# Nanobody mutations at the surface of a cupin domain protein

The starting nanobody covers a surface formed by the N-terminal segment, several strands, a short helix and a loop near the C terminus of its target, a cupin domain-containing protein from Alphaproteobacteria. All structures and effects on binding are computed from a model's assessment of the interface, not measured.

Target sequence: MERKYTKPVRNIADADLMDFMSPKEKFKAKLCRMGPSIGAEKLGACYTELEPGRKSFPFHVHHVNEEMIYVIEGEGEYRFGPQTYKVGAGDLIAAPAGGPERAHQMTNTGDKALRYLCFSTMYPVDVVEYPDSGKILSYSANPENPAAPRLRHIARPGTSIDYFEGEDD

Starting nanobody: EVQLVESGGGLVQAGGSLRLSCAASGSDKIYNYMGWYRQAPGKQRVVVASIDNDGVIYYSNSVKGRFTISRDNAKNTVYLQMNSLKPEDTAVYYCWLDIFIIGQYWGQGTQVTVSS

A model of the two together, with the target as the first chain:
């Protein structure tokens, strides 16, 4: 793995933000995944800017990877399981691994940009549930090349097939 | 709809060089990874190199030190400089991109042939 940055230090003001937007713009954010680019090996770090009224990601939970969020500036609502919490600058927010009762989502409820860092573990195998839509993501990374996952599949669970189907000819 | 336009393939002598390029168009989303896969005759398609939007680069072991990947985020274009080419580099090279967790897209492929 080679990196553009050779120092272990970088300011978020220099982030090369990428647009992330759903077709109807319910989900609309600017973000930069910065951890690996400065040499992080086990933790991800993603700087996010979120405009008023927007959500960054669908309501979701990881079974394996844990996330934490630090709010730099702005005001939002953190949906966590069945509860919603108001959040603002200086708040530290947990997004632990688990099932749907630990699903989370950030919304900018203020009138200015919501700026935050999202940190995560980077375990190479995970399952992600999206309780609002009933979808499941199954993911298995290739540790030698994270851009080429061994498995990435999003589906709804109602299509299970018998364990021996196709095996016991 | 995302479209990938590849160029730069061809026939080259062993030890020679080629430069592949691929422009992505038709997407209103930022690409998380761009890169190149290749498929040799009778084999599976395998990763050659990839680069994320923040300049983190991955090479397969078979091309490290010989190939260089780069990208121009403003043009949504990825490049592969292939030096010191060997007959075993002969393959169809596919441009590839990944729009964050949403999905991945493939070009139609460009043939690279390295004669001994």
């Amino acid at each position: 793995m080679e990196r553009k940055y050779t120092k272990p230090v970088r300011n978020i003001a220099d982030a090369d933000l990428m647009d992330f937007m759903s077709p109807k713009e319910k989900f609309k954010a600017k973000l930069c995944r910065m951890g690996p680019s400065i040499g992080a090996e086990k933790l991800g770090a993603c700087y996010t800017e979120l405009e008023p009224g927007r959500k960054s990601f669908p309501f979701h939970v990881h079974h394996v990877n844990e996330e934490m969020i630090y709010v730099i500036e702005g005001e939002g609502e953190y949906r966590f399981g069945p509860q919603t919490y108001k959040v603002g600058a200086g708040d530290l927010i947990a997004a632990p691994a688990g099932g749907p009762e630990r699903a989370h989502q950030m919304t900018n409820t203020g009138d200015k940009a919501l700026r935050y860092l999202c940190f995560s573990t980077m375990y190479p195998v995970d399952v992600v549930e999206y309780p609002d839509s009933g979808k499941i993501l199954s993911y298995s990374a290739n540790p030698e090349n994270p851009a080429a996952p061994r498995l990435r599949h999003i589906a709804r669970p109602g299509t299970s097939i018998d364990y021996f189907e196709g095996e016991d000819d | 709809e995302v479209q990938l336009v590849e160029s730069g393939g061809g026939l080259v002598q062993a030890g020679g060089s080629l430069r592949l390029s691929c422009a992505a168009s038709g997407s209103d989303k930022i690409y998380n990874y761009m890169g190149w896969y290749r498929q040799a005759p009778g084999k599976q398609r395998v990763v050659v190199a990839s680069i994320d939007n923040d300049g983190v680069i991955y090479y397969s072991n078979s091309v490290k030190g010989r190939f260089t990947i780069s990208r121009d985020n403003a043009k949504n274009t990825v490049y592969l400089q292939m030096n010191s080419l060997k007959p075993e580099d002969t393959a169809v090279y596919y441009c590839w991109l990944d729009i964050f967790i949403i999905g991945q897209y493939w070009g139609q492929g460009t043939q690279v042939t390295v004669s001994s």

Numbering runs sequentially along each chain and follows no antibody scheme. The binder's CDR1 lies along the target strand around D19, CDR2 meets the N terminus and the helix at P36 and S37, and CDR3 reaches target F20 and R152.

## I99V

I99 in CDR3 has no persistent contact with the target. Shortening it to valine increases predicted affinity, and the variant becomes the parent. V99 makes no steady contact either, but binder K29, I30 and I101 gain packing against target D19, L17 and R152, respectively, suggesting an indirect effect on how the loops sit.

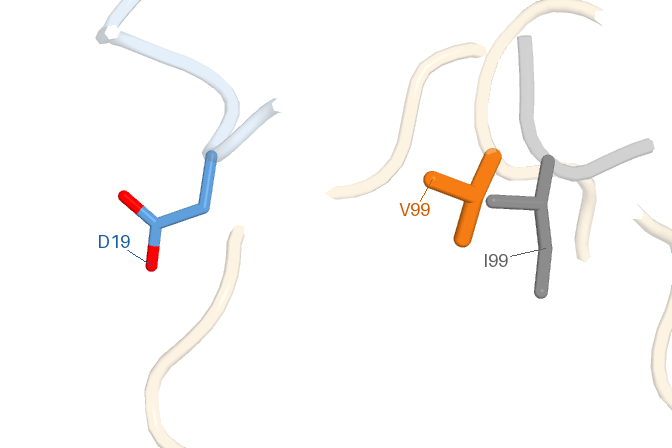
I99V is shown with target D19, with the old side chain in gray, the new one in orange and the target in blue. Here and below, any dashes link polar atoms that lie close in one sampled model; the discussion ignores those that don't recur across predictions.

## V56I

V56 in CDR2 rests against target M1, P36 and S37. With isoleucine here, the variant ranks far lower. I56 keeps these partners and adds target R3, while its neighbor I57 loses packing against target E2. The site may be too tight for an extra carbon.

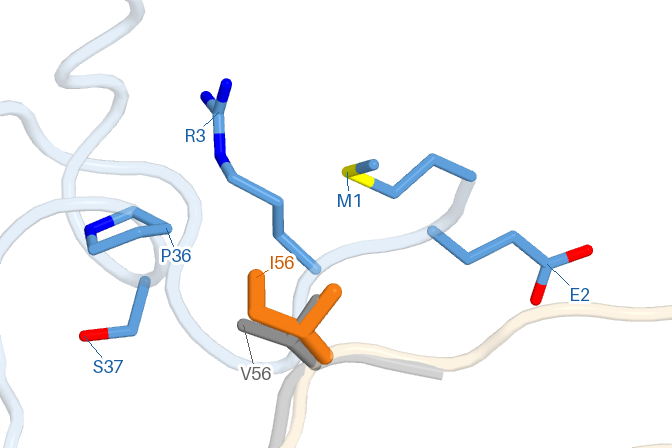
V56I with target M1, E2, R3, P36 and S37.

## F100Y

This mutation adds a hydroxyl to the CDR3 ring that touches target M18 and F20. The ranking is essentially unchanged, and the parent stays. Y100 contacts target F20 and F57, and its backbone hydrogen-bonds to target R152, but binder I101 loses that arginine. The gains and losses may cancel.

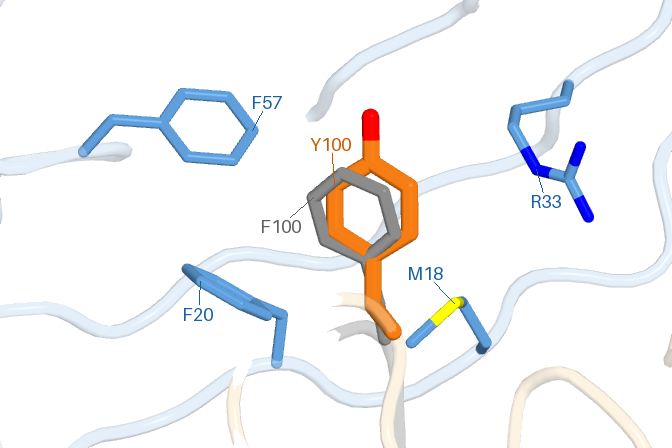
F100Y with target M18, F20, R33 and F57.

## I101W

I101 in CDR3 leans on target R152. Predicted affinity decreases when tryptophan replaces it. W101 touches target L137 instead, and the bulky indole may fit this spot awkwardly.

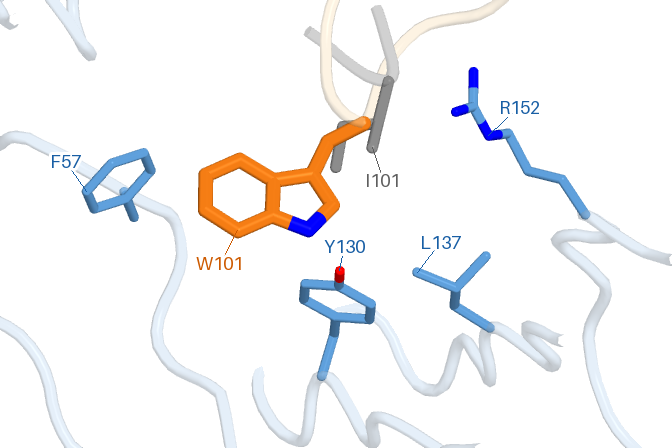
I101W with target F57, Y130, L137 and R152.

## G55A + I57A + I101F

In CDR2, G55 and I57 form backbone hydrogen bonds with target K4 and E2, respectively, while I101 in CDR3 touches target R152. The combination ranks higher and is carried forward.

A55 lies against target K4 in place of the hydrogen bond, A57 keeps the bond to E2, and F101 spans target F20 and L137. Binder K29 and Y31 also gain backbone bonds to target D19. A phenyl ring plausibly suits the hydrophobic surface, but no single mutation can be credited.

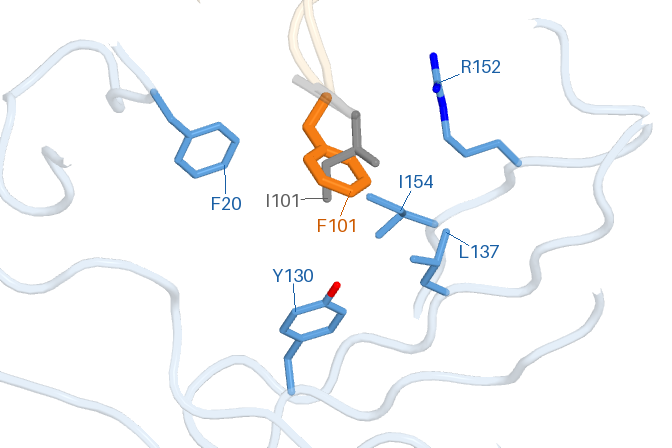
I101F with target F20, Y130, L137, R152 and I154.

## N53S

N53 in CDR2 sits against target M18. The serine variant ranks lower. S53 still reaches M18, but binder Y31 loses target M18 and L31, so asparagine may help position the nearby CDR1 ring.

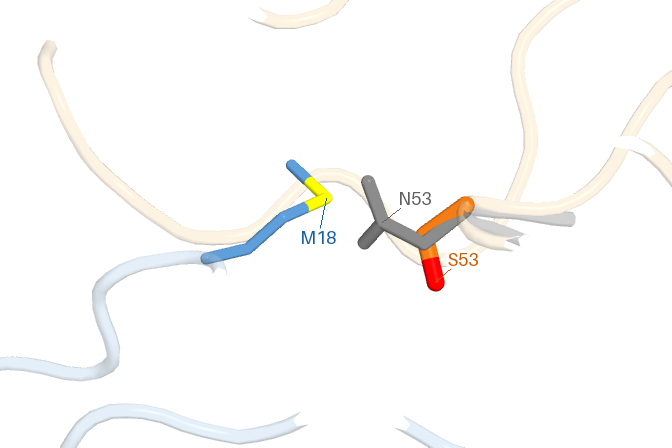
N53S with target M18.

## Y58H

The ring of Y58 in CDR2 contacts target M1, N145 and P146. Histidine leaves predicted affinity about the same and is not adopted. H58 retains M1 and P146, which suggests that a smaller ring supplies most of the useful packing.

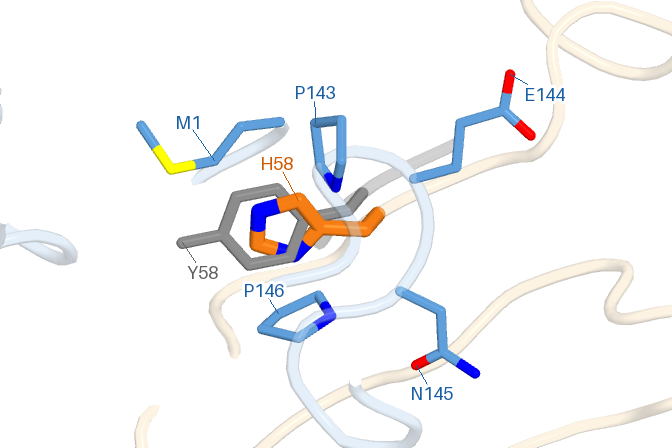
Y58H with target M1 and P143 through P146.

## Y59L

Y59 in CDR2 both touches and hydrogen-bonds to target E2. Changing it to leucine sharply decreases predicted affinity. L59 remains against E2 but has no hydroxyl to offer the glutamate, and the missing bond is a likely cause. Binder Y31 and W96 also lose some packing.

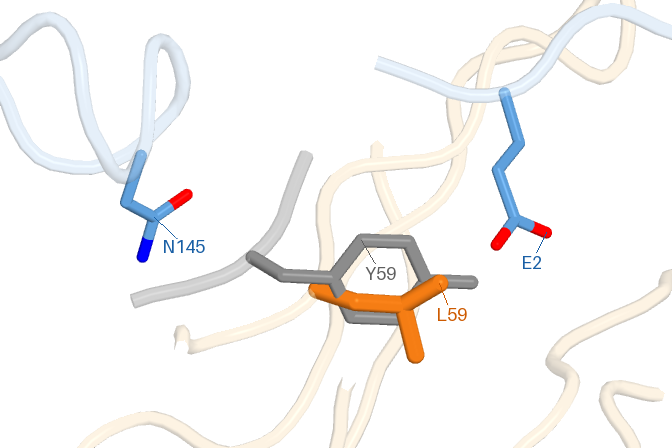
Y59L with target E2 and N145.

## D52P

D52 in CDR2 makes no lasting target contact. The proline variant ranks far below the parent, and its placement on the target is uncertain. Proline restricts the backbone and removes an amide hydrogen, so it may distort the loop that presents binder residues 53 to 59.

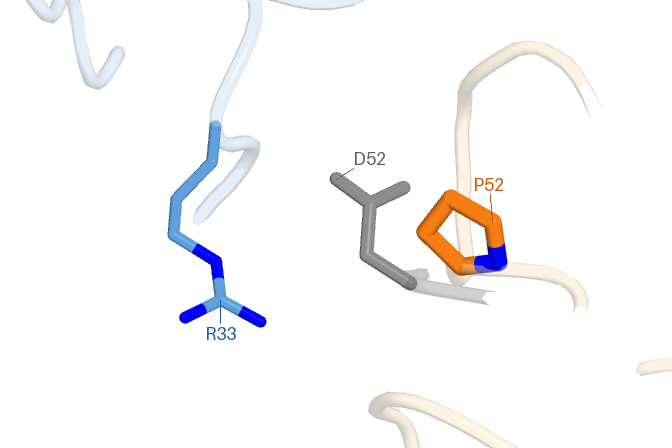
D52P with target R33.

## Y33L

Binder Y33 in CDR1 lies against target A147. Leucine brings a large decrease in predicted affinity. L33 still touches A147, while binder Y31 loses target M18 and L31. The local contact does not explain the drop, though tyrosine may support the shape of CDR1.

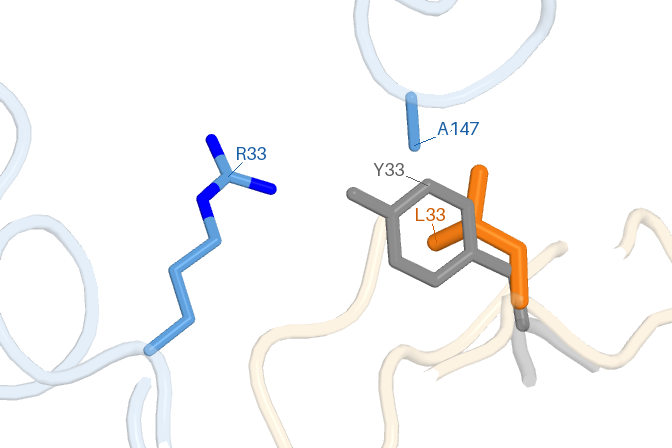
Binder Y33L with target R33 and A147.

## D98S

D98 in CDR3 forms a salt bridge with target R152. With serine in its place, the design ranks much lower. S98 has no stable partner, and the CDR1 backbone bonds to target D19 disappear. The charge pair probably anchors more than CDR3 alone.

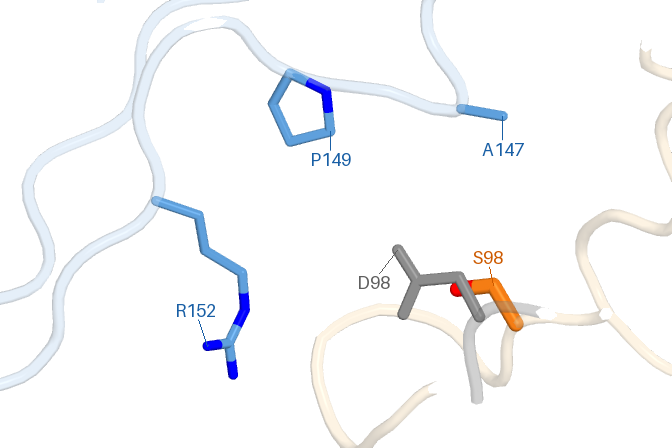
D98S with target A147, P149 and R152.

## Y31F + S50L + F100H

Y31 in CDR1 contacts target M18, L31 and R33 and bonds to the D19 backbone. S50 in CDR2 hydrogen-bonds to target N145, and F100 in CDR3 only grazes target F20 and R152. Together, the mutations greatly decrease predicted affinity.

F31 makes no consistent contact, H100 brushes target F20 and R33, and L50 meets target N145, P146 and A147 without hydrogen bonds. Losing the polar link to N145 may matter, although the effects are not separated here.

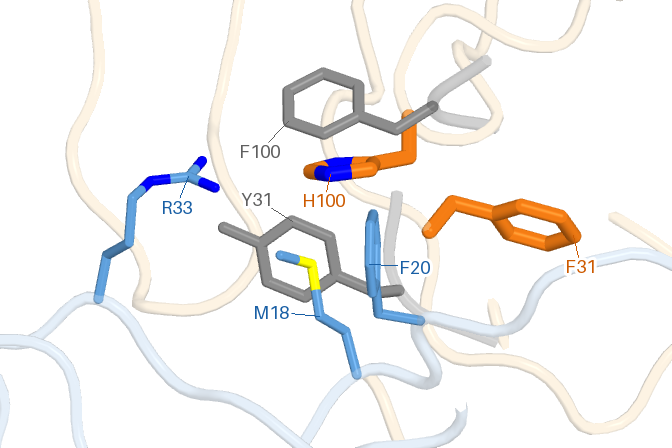
Y31F and F100H with target M18, F20 and R33, with the old binder overlaid on the new pose.

## A57Y

A57 in CDR2 pairs through its backbone with target E2. Tyrosine at this position ranks lower. Y57 touches E2, but the hydrogen bond is gone. Both isoleucine and alanine allow that bond, so the large ring may push the backbones apart.

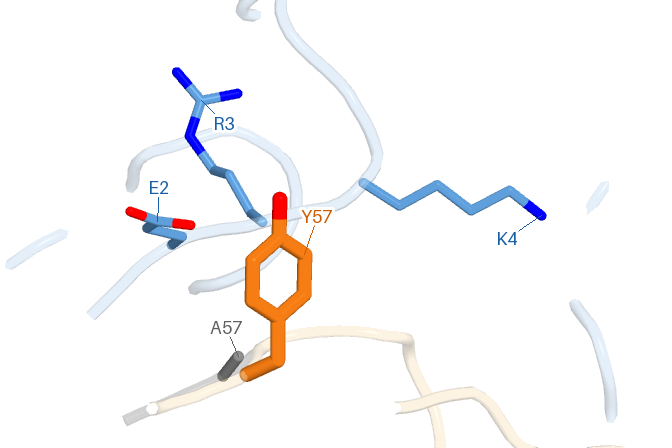
A57Y with target E2, R3 and K4.

## N53L + Y58F + W96I

In CDR2, N53 touches target M18, and Y58 touches target M1, N145 and P146. W96 in CDR3 meets target A148. This variant ranks far lower, and no reliable binding arrangement emerges. It removes polar groups and a broad ring, but there are no contacts from which to assign a cause.

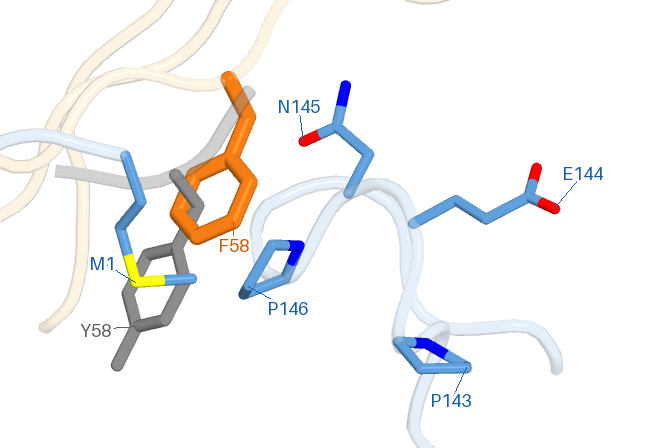
Y58F with target M1 and P143 through P146.

## I30R + Y31T + N53M

Binder I30 contacts target M21, Y31 lies across target M18, L31 and R33 while bonding to D19, and N53 also touches M18. Predicted affinity decreases steeply with these CDR1 and CDR2 mutations. The complex cannot be modelled with confidence, so loss of the ring at binder position 31 is only one possible explanation.

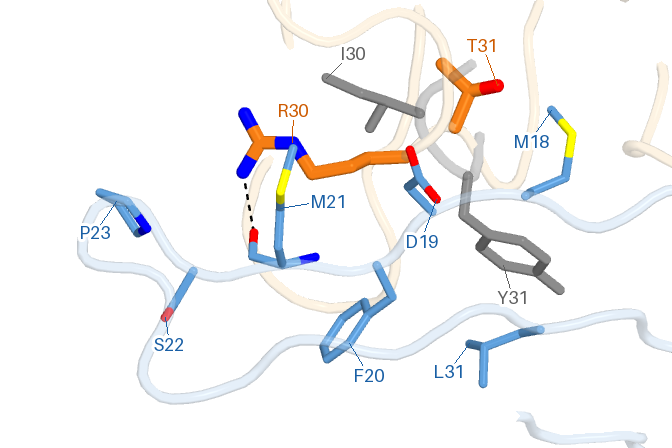
I30R and Y31T with target M18 through P23 and L31.

## A55V + W96Y + F101V

A55 in CDR2 touches target K4. In CDR3, W96 contacts target A148, and F101 contacts target F20 and L137. The variant ranks below the parent.

V55 keeps K4, Y96 shifts to target A147 and bonds to its backbone, and V101 retains F20 but loses L137. Reduced hydrophobic coverage by CDR3 may outweigh the new bond, though no mutation is isolated.

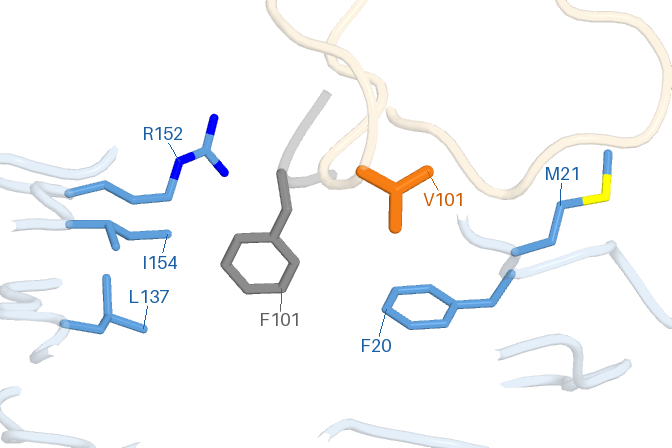
F101V with target F20, M21, L137, R152 and I154.

## Y31F

Made alone, this mutation removes the hydroxyl from the CDR1 ring that rests on target M18, L31 and R33. Predicted affinity increases, and the mutation is kept.

F31 preserves those contacts and the backbone bond to target D19. Binder N53 gains a hydrogen bond to the target R33 backbone, and S50 gains packing against target N145. The less polar ring may settle better on this largely hydrophobic patch. The result also suggests that the drop with Y31F + S50L + F100H depends on one or both of the other mutations.

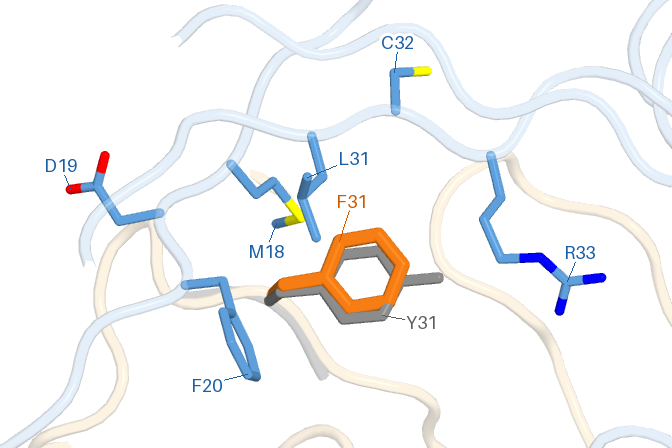
Binder Y31F with target M18, D19, F20, L31, C32 and R33.

## Y31F + G55A + I57A + I99V + I101F

The best design overall carries these five mutations. It ranks far higher than the starting nanobody, and its interface is predicted with confidence.

Final nanobody: EVQLVESGGGLVQAGGSLRLSCAASGSDKIFNYMGWYRQAPGKQRVVVASIDNDAVAYYSNSVKGRFTISRDNAKNTVYLQMNSLKPEDTAVYYCWLDVFFIGQYWGQGTQVTVSS

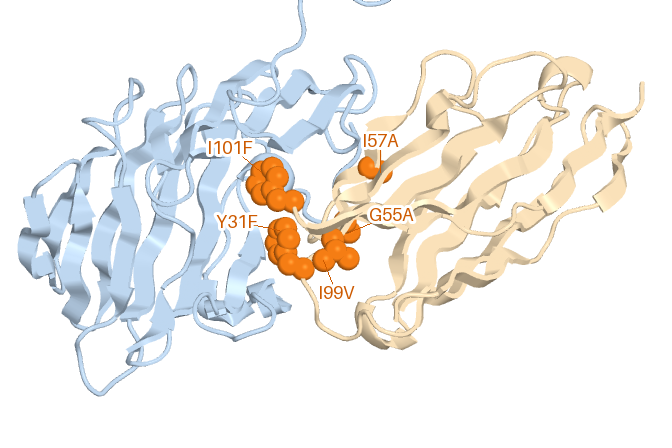
The final complex, with the target in pale blue, the binder in pale orange and side chains that differ from the start as orange spheres.

## What the target wants from a binder

The predictions favor aromatic packing framed by polar anchors. Phenylalanine at binder position 31 suits the target patch of M18, L31 and R33, and tyrosine is strongly preferred to leucine at binder position 33. In CDR3, F101 near target L137 and W96 near target A148 belong to the favored design, although the evidence for both comes from combined mutations.

The best-supported polar anchors are an acidic residue at binder position 98 for target R152 and a hydrogen-bonding tyrosine at 59 for target E2. The final model also pairs binder S50 with target N145, N53 with the target R33 backbone, and D54, which is never varied, with target R10.

Compact side chains are favored at binder positions 55 to 57, along the target's N terminus, as is valine at 99. Binder positions 58 and 100 tolerate histidine and tyrosine, respectively. The predictions argue against isoleucine at 56, tyrosine at 57, tryptophan at 101, serine at 53, proline at 52, and removal of the polar groups at 59 or 98.